# Design review: a nanobody against a bacterial DUF3568 family protein

Target, a DUF3568 family protein or possibly one domain of it: MKRSTRYLLSIACSFFFLFTAGCNTAVMMGDRTVGVKSGKFFYTDGTLKTDYAASFEKTWRAAEKALHNMNAVVMETEKKISSGTWRAHMEGEDVKITVEYLEPEITTVAVRVGLTGNNLASRLIHDRIRDALVHLQ

Starting binder, a 115-residue nanobody (VHH): QVQLVESGGGLVQAGGSLRLSCAASGFTFEIYTMAWYRQAPGKEREWVAAILNSSDITKYADSVKGRFTISRDNAKNTVYLQMNSLKPEDTAVYYCYVKVDGEYWGQGTQVTVSA

Structure prediction before any mutation:
């Protein structure tokens, strides 16, 4: 559920949305929406999952960049050929990010925050991963 | 339990069109990315197209871009592949694919494009 993802941004219109909530992934082309697209999110057993329209390697690096930009302390990293896990600590919580190849240019990301899970915190991390993917284009 | 059943294959002349369907059951279809693969005789199975659980997010192999369109109807638990401007090199068995807790494949449907 998102709060105004249909913002329209043109080359000149970015100045007036200063009075509104920030754009999610809906900042795009003719209305200045730019972003790597993802599917809808699904929350199961404390883990928030979605598929990103990006390669495994870019998504792996985006997860690292998101953790860094959020000042997380990376505790453990396990990377295989087509899957991997980031384990970090952030604001008193353990964070687990699992990144898994699905198809060419499609990657699954699962985020868990805390022992029992935290949907809102996990979504924030997903949003930062998507932001990082934009910069790695 | 997970079951994928393809249909719509057949024989068509070059330049023609076919529409493949894949009926899915045994899992929550609407939350998973669906894909089509194909395998020509003597060749490895190759990825053709995928569609995320948002119907507007699609990816295609370079060899089919502009000619093939993947779509889905979540109400019918069905994914489609519209194939236009068919070429003899598109001749293959076409497979529907999903990764749930593991990889699942349909039985495949034969597409034959004659010159």
């Amino acid at each position: 559920m998102k709060r105004s993802t249909r913002y329209l941004l043109s080359i000149a219109c970015s100045f007036f949305f200063l009075f509104t909530a920030g754009c999610n992934t809906a900042v795009m082309m003719g209305d200045r929406t730019v972003g790597v697209k993802s599917g809808k999110f699904f929350y199961t057993d404390g883990t928030l999952k979605t598929d990103y329209a990006a390669s495994f390697e870019k998504t792996w690096r985006a997860a690292e960049k998101a953790l860094h930009n959020m000042n997380a302390v990376v505790m453990e990293t396990e990377k295989k050929i087509s899957s991997g896990t980031w384990r970090a600590h952030m604001e008193g919580e353990d964070v687990k990010i699992t990144v898994e190849y699905l198809e060419p240019e499609i990657t699954t990301v699962a985020v868990r925050v805390g022992l029992t899970g935290n949907n809102l915190a996990s979504r924030l991390i997903h949003d930062r991963i998507r932001d990082a993917l934009v910069h790695l284009q | 339990q997970v079951q994928l059943v393809e249909s719509g294959g057949g024989l068509v002349q070059a330049g023609g069109s076919l529409r493949l369907s894949c009926a899915a059951s045994g899992f929550t279809f609407e939350i998973y990315t669906m894909a089509w693969y194909r395998q020509a005789p003597g060749k490895e199975r190759e990825w053709v197209a995928a569609i995320l659980n948002s119907s507007d997010i699609t990816k295609y192999a370079d060899s089919v871009k502009g000619r093939f369109t993947i779509s889905r109807d979540n109400a019918k638990n069905t994914v489609y592949l519209q194939m236009n401007s068919l070429k003899p090199e598109d001749t293959a068995v076409y497979y529907c694919y999903v990764k749930v807790d593991g990889e699942y494949w349909g039985q495949g449907t034969q597409v034959t494009v004659s010159a």

The site combines strand residues of the target, including F42, D51 and L102, with its loops at K37–K40 and P104–E105. In the starting design, the binder's CDR1 meets target F42, D51 and L102, while CDR2 spans the K37–K40 loop, D51, E105 and I106. Framework residues Y37 and W47 lie against target E103, and K99 of CDR3 forms a salt bridge with target E100.

All structures and outcomes here are model predictions, not experimental results. Numbering runs sequentially along each chain rather than following an antibody scheme. Every substitution is in the binder, and each mutant is built on the running best.

## 1. I31→Y and L52→F

The binder bearing I31→Y and L52→F is predicted to engage the target more tightly than the starting design does. In CDR2, the leucine touches target D51 and I106, whereas the phenylalanine also reaches target S38, Y52 and A53. In CDR1, position 31 stays against target F42, and binder Y32 joins it. The larger rings plausibly cover the surface more fully, although their contributions cannot be separated here. Both carry forward.

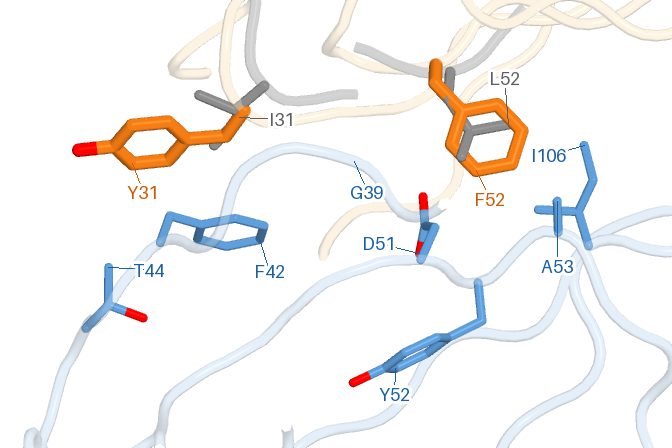
L52→F and I31→Y near target F42, D51, Y52, A53 and I106, with old side chains in gray, new ones in orange and target residues in blue. Each close-up shows one of several predicted models, with close polar atoms joined by dashes; only those that persist from model to model count as bonds in the text.

## 2. M34→L, F52→T and S55→A

Together, M34→L, F52→T and S55→A make the binder's predicted binding far worse, and it has no reliable placement on the target. Neither M34 in CDR1 nor S55 in CDR2 makes a consistent contact beforehand. Suspicion therefore falls on the small threonine, which probably cannot cover the ring's patch, though the other changes could disturb the loops. The running best stands.

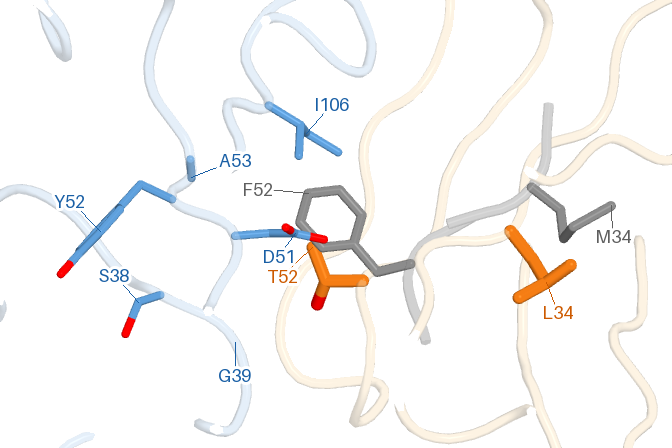
F52→T and M34→L, with target S38, D51, Y52, A53 and I106.

## 3. F52→Y, I57→T and K59→R

The variant with F52→Y, I57→T and K59→R, all in CDR2, is expected to bind far more weakly than the running best. Its position on the target becomes uncertain. Tyrosine adds a hydroxyl to a ring already surrounded by target residues, threonine offers less hydrocarbon to target K37 and S38, and arginine puts a broader charged group by target I106. Any of these could be responsible, and none is kept.

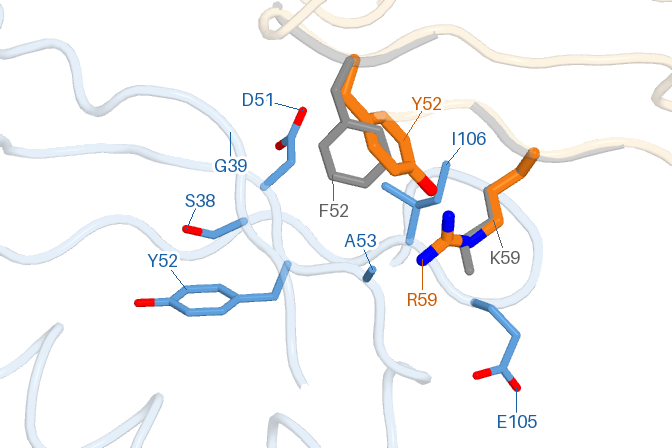
F52→Y and K59→R laid onto the earlier design's pose, near target D51, A53, E105 and I106.

## 4. I57→R

Following I57→R alone, the binder is predicted to bind far more weakly. Isoleucine rests against target K37 and S38, while arginine keeps only K37. A positive charge beside that lysine, together with the loss of compact nonpolar contact, is a likely explanation. I57 stays.

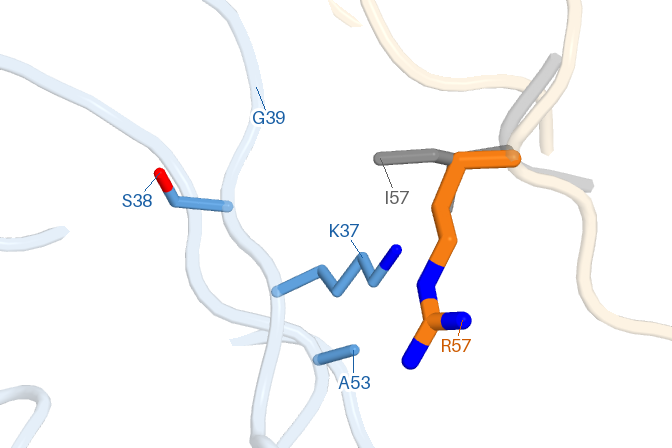
I57→R beside target K37, S38 and G39.

## 5. S54→D

Predicted binding after S54→D is better than that of the running best. Both side chains only graze target G39 and K40 from CDR2, so the contacts do not explain the gain. A negative charge may suit this lysine-bearing loop, but no salt bridge appears. D54 carries forward.

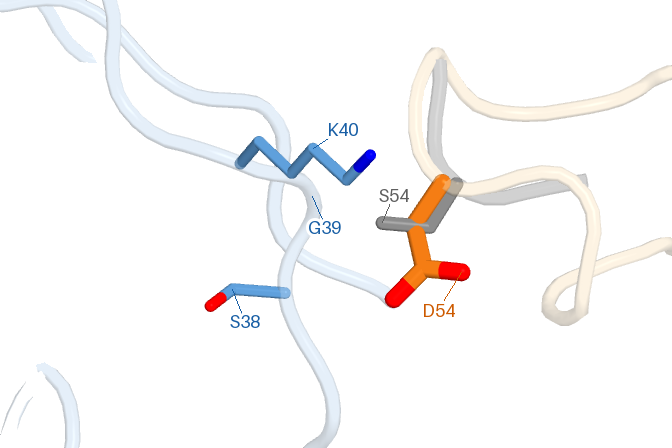
S54→D beside target S38, G39 and K40.

## 6. Y32→D, N53→H and K99→Y

Applied to the running best, Y32→D, N53→H and K99→Y strongly disfavor binding in the prediction, leaving no well-defined complex. They remove the ring touching target F42, the amide-bearing residue that hydrogen-bonds to the backbone of target K40, and the charge paired with target E100. With all three CDRs altered, the loss cannot be traced to one change. The mutant is dropped.

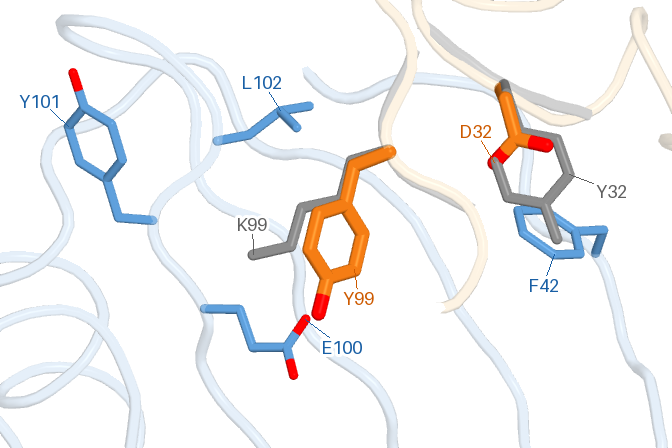
K99→Y and Y32→D laid onto the earlier design's pose, near target F42, E100 and L102.

## 7. Y31→D, F52→L and K99→L

The binder bearing Y31→D, F52→L and K99→L is predicted to engage the target far less tightly than the running best does. D31 stays on target F42 and gains a salt bridge to target K40, while binder Y32 loses F42. L52 trades target Y52 and A53 for S38 and G39. L99 still touches target L102 but cannot pair with E100. The new salt bridge apparently does not repay these losses, and nothing is retained.

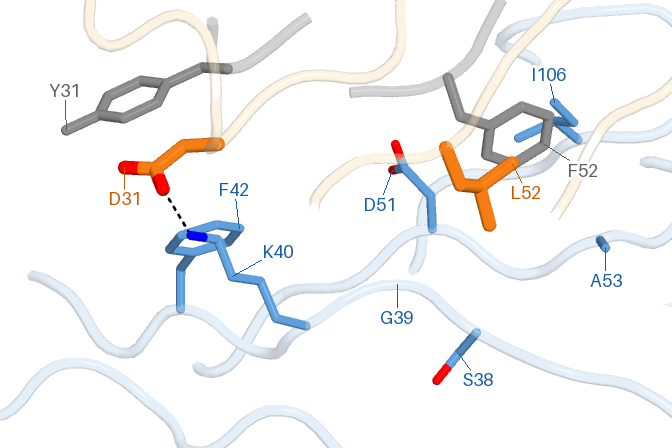
F52→L and Y31→D, with target K40, F42, D51, A53 and I106.

## 8. Y31→M and F52→L

Y31→M with F52→L makes predicted binding worse. M31 still meets target F42, and L52 keeps the ring's partners while adding target S38. Nearby, binder Y32 loses F42, and side-chain packing against target K40 passes from binder N53 to D54. With contacts so similar, the cause may be a poorer fit of the aliphatic side chains, though neither is tested alone. The running best is unchanged.

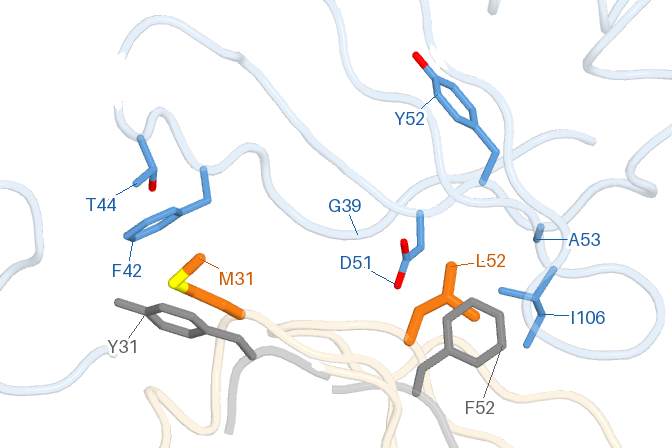
F52→L and Y31→M, with target F42, D51, Y52, A53 and I106.

## 9. E103→R

The E103→R variant is expected to show binding on par with the running best. This is the binder's own E103, in CDR3, and neither glutamate nor arginine makes a lasting contact with the target. That probably explains why reversing the charge matters so little. The glutamate stays.

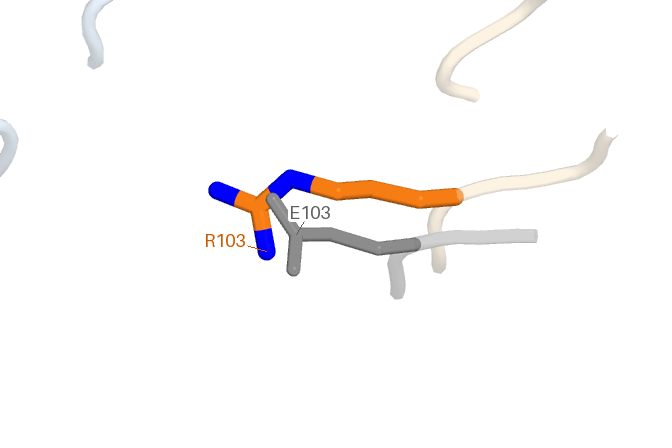
Binder E103→R, with no target residue close enough to be drawn.

## 10. Y31→F

Following Y31→F, the binder is predicted to bind about as strongly as before. Either ring lies against target F42, which suggests that the tyrosine hydroxyl contributes little. Y31 remains in the running best.

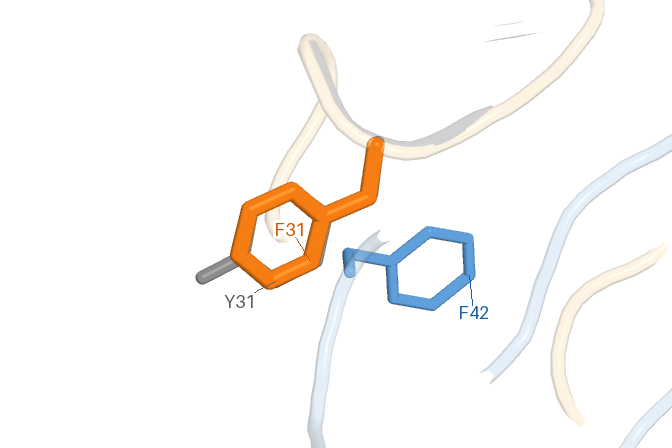
Y31→F beside target F42.

## 11. T33→I and Y97→R

Predicted binding after T33→I and Y97→R is far worse than that of the running best. In CDR1, isoleucine touches target D51, L102 and I106 but cannot make threonine's hydrogen bond to D51. In CDR3, where tyrosine only brushes target E103, arginine forms a salt bridge with it and hydrogen-bonds to the backbone of target L102.

Elsewhere, binder N53 loses its hydrogen bond to target K40, and binder Y32 leaves target F42. The new interactions may come at the cost of the established fit. Neither substitution is kept.

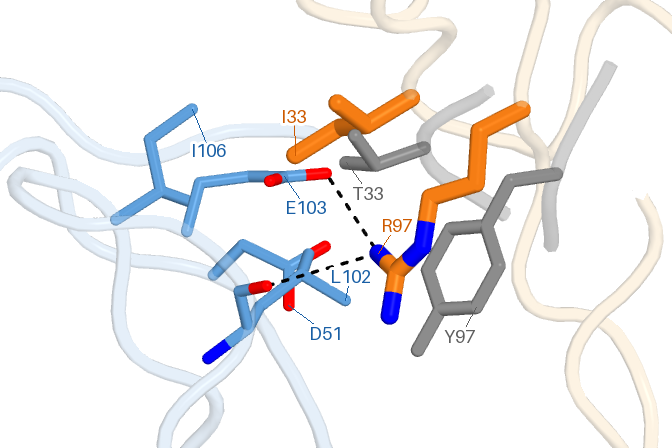
T33→I and Y97→R, with target D51, L102, E103 and I106.

## 12. T33→S

Applied alone, T33→S is predicted to disfavor binding strongly. Serine preserves the hydrogen bond to target D51 but, lacking threonine's methyl group, loses contact with target L102. Taken with the isoleucine mutant, this suggests that the position needs both a hydroxyl and a small nonpolar surface. T33 stays.

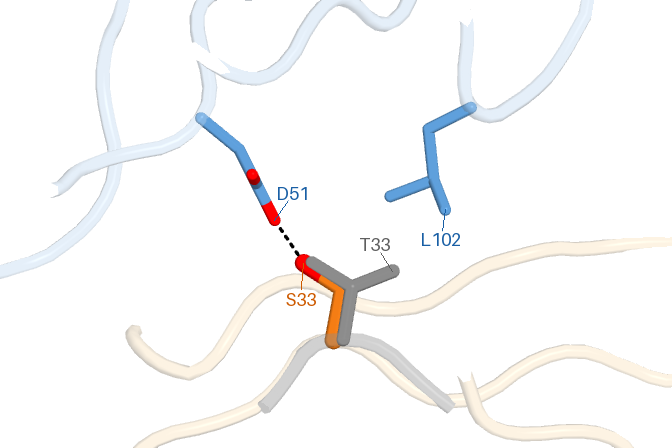
T33→S beside target D51 and L102.

## 13. Y32→G, A35→P and D54→Y

The binder bearing Y32→G, A35→P and D54→Y is predicted to engage the target far less tightly, with no dependable binding orientation. Glycine removes a ring from target F42, and proline constrains the backbone at the end of CDR1, close to target E103. Tyrosine replaces the negative charge near target K40 with bulk. Distortion of CDR1 is one possible cause, but it is not isolated. The running best holds.

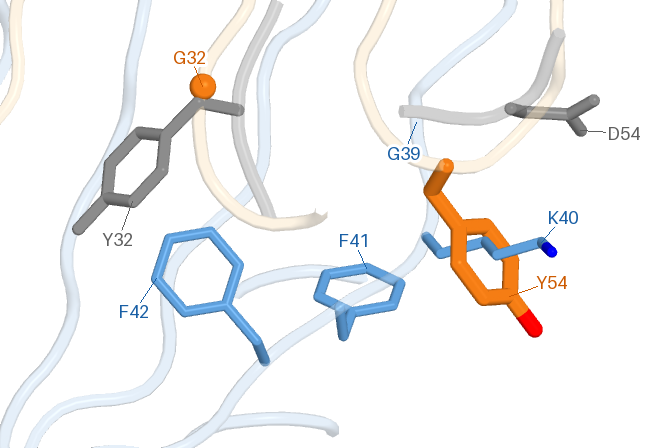
D54→Y and Y32→G laid onto the earlier design's pose, near target G39, K40 and F42.

## 14. N53→M

N53→M by itself makes predicted binding far worse, and the binder can no longer be placed with confidence. Asparagine lies against target K40 and hydrogen-bonds to its backbone. Methionine is longer and lacks the amide, so the result suggests that this compact polar residue anchors CDR2. N53 is retained.

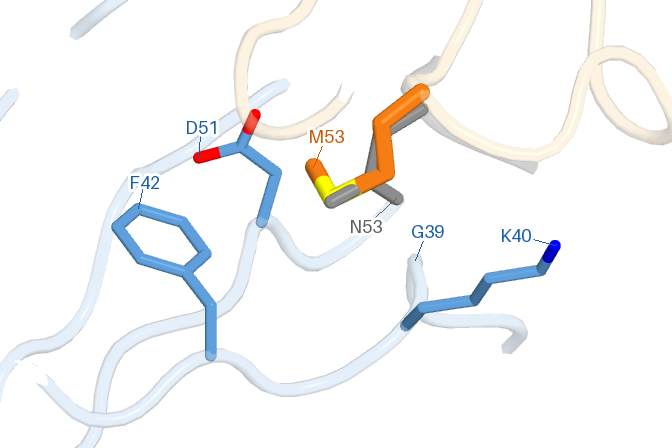
N53→M laid onto the earlier design's pose, near target G39, K40, F42 and D51.

## 15. Y32→Q, T33→W and F52→Y

The variant with Y32→Q, T33→W and F52→Y is expected to bind far more weakly than the running best, and its docking is unresolved. Tryptophan removes the hydroxyl that serves target D51 and is probably too large for the space beside target L102. The lost ring at 32 and added hydroxyl at 52 could also contribute. The mutant is set aside.

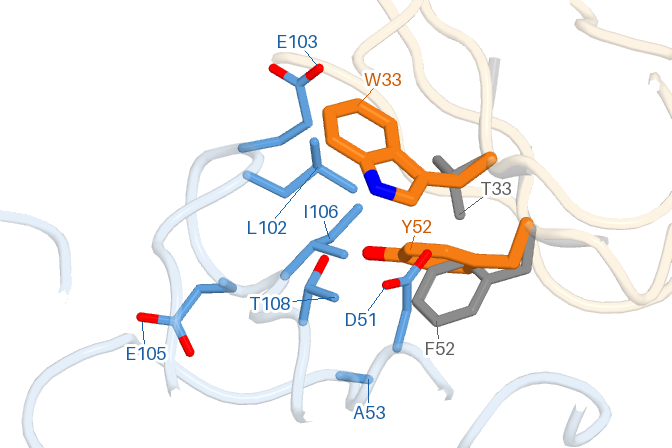
F52→Y and T33→W laid onto the earlier design's pose, near target D51, A53, L102 and I106.

## 16. Y31→K, Y97→E and V100→A

Following Y31→K, Y97→E and V100→A, the binder is predicted to bind more strongly. K31 keeps contact with target F42, presumably through its hydrocarbon stem, although binder Y32 loses it. Position 100 in CDR3 has no consistent contact before or after. E97 sits close to the like charge of target E103, which would ordinarily be a liability.

The new contacts come from unchanged residues. Binder K99 gains a salt bridge to target E103 and a hydrogen bond to the backbone of target L102, and binder A35 settles against E103. Removing the bulky Y97 may make room for this, but no substitution can be credited individually. All three carry forward.

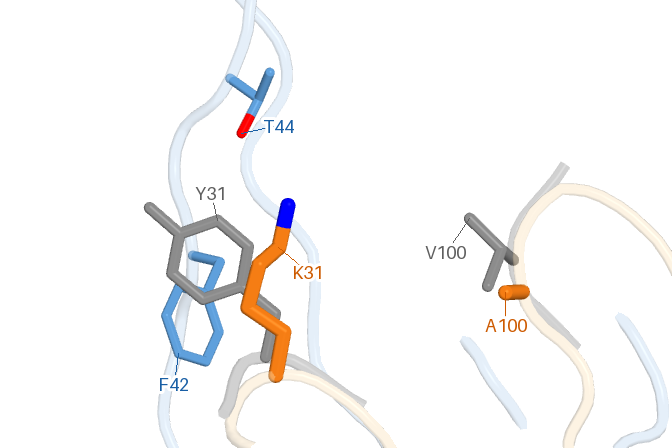
Y31→K and V100→A, with target F42 and T44.

## 17. F52→Y and N53→G

Predicted binding after F52→Y and N53→G is far worse than that of the running best, with no trustworthy model of the complex. Glycine removes the side chain that meets target K40, which could be enough given the N53→M result. Tyrosine again adds a hydroxyl to the ring contacting target D51, A53 and I106, but it is never tested alone. Neither is kept.

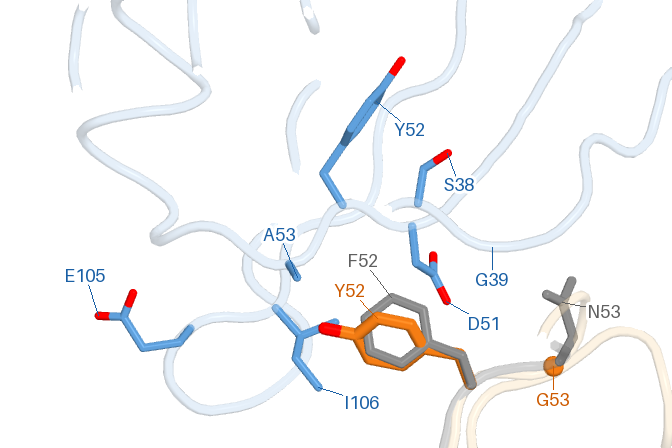
F52→Y and N53→G laid onto the earlier design's pose, near target S38, G39, D51, A53 and I106.

## The final design

The best design overall is mutant 16, which differs from the start by I31→K, L52→F, S54→D, Y97→E and V100→A. It is predicted to bind far better than the starting nanobody, and its interface is modelled with confidence.

Final sequence: QVQLVESGGGLVQAGGSLRLSCAASGFTFEKYTMAWYRQAPGKEREWVAAIFNDSDITKYADSVKGRFTISRDNAKNTVYLQMNSLKPEDTAVYYCEVKADGEYWGQGTQVTVSA

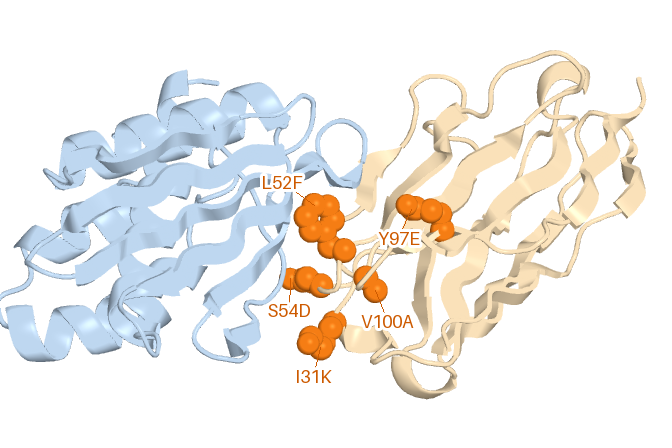
The whole final complex, with the target in pale blue, the binder in pale orange and side chains that differ from the start as orange spheres.

## What this target wants from a binder

The predictions most clearly favor keeping three binder residues, each of which suffers badly from a single substitution. T33 offers a hydroxyl to target D51 and a methyl to L102. N53 supplies a compact polar contact to the backbone of target K40, and I57 a nonpolar surface against target K37. They also favor aspartate over serine at 54 and, from combined substitutions only, phenylalanine at 52 over the patch around target D51, A53 and I106.

Around target L102 and E103, the favored arrangement has binder K99 providing a positive charge and a backbone hydrogen bond, supported by A35 and the untested framework residues Y37 and W47. E97 and A100 are supported only as a package with K31. Position 31 appears tolerant, since tyrosine, phenylalanine and lysine all serve against target F42, and the charge at binder position 103 seems to matter little.

The predictions argue against arginine at 57, against shrinking or enlarging T33, and against replacing N53. Replacing K99 or putting tyrosine or threonine at 52 also looks risky, though these changes appear only alongside others. Finally, a new salt bridge does not by itself improve predicted binding when established contacts are lost along the way.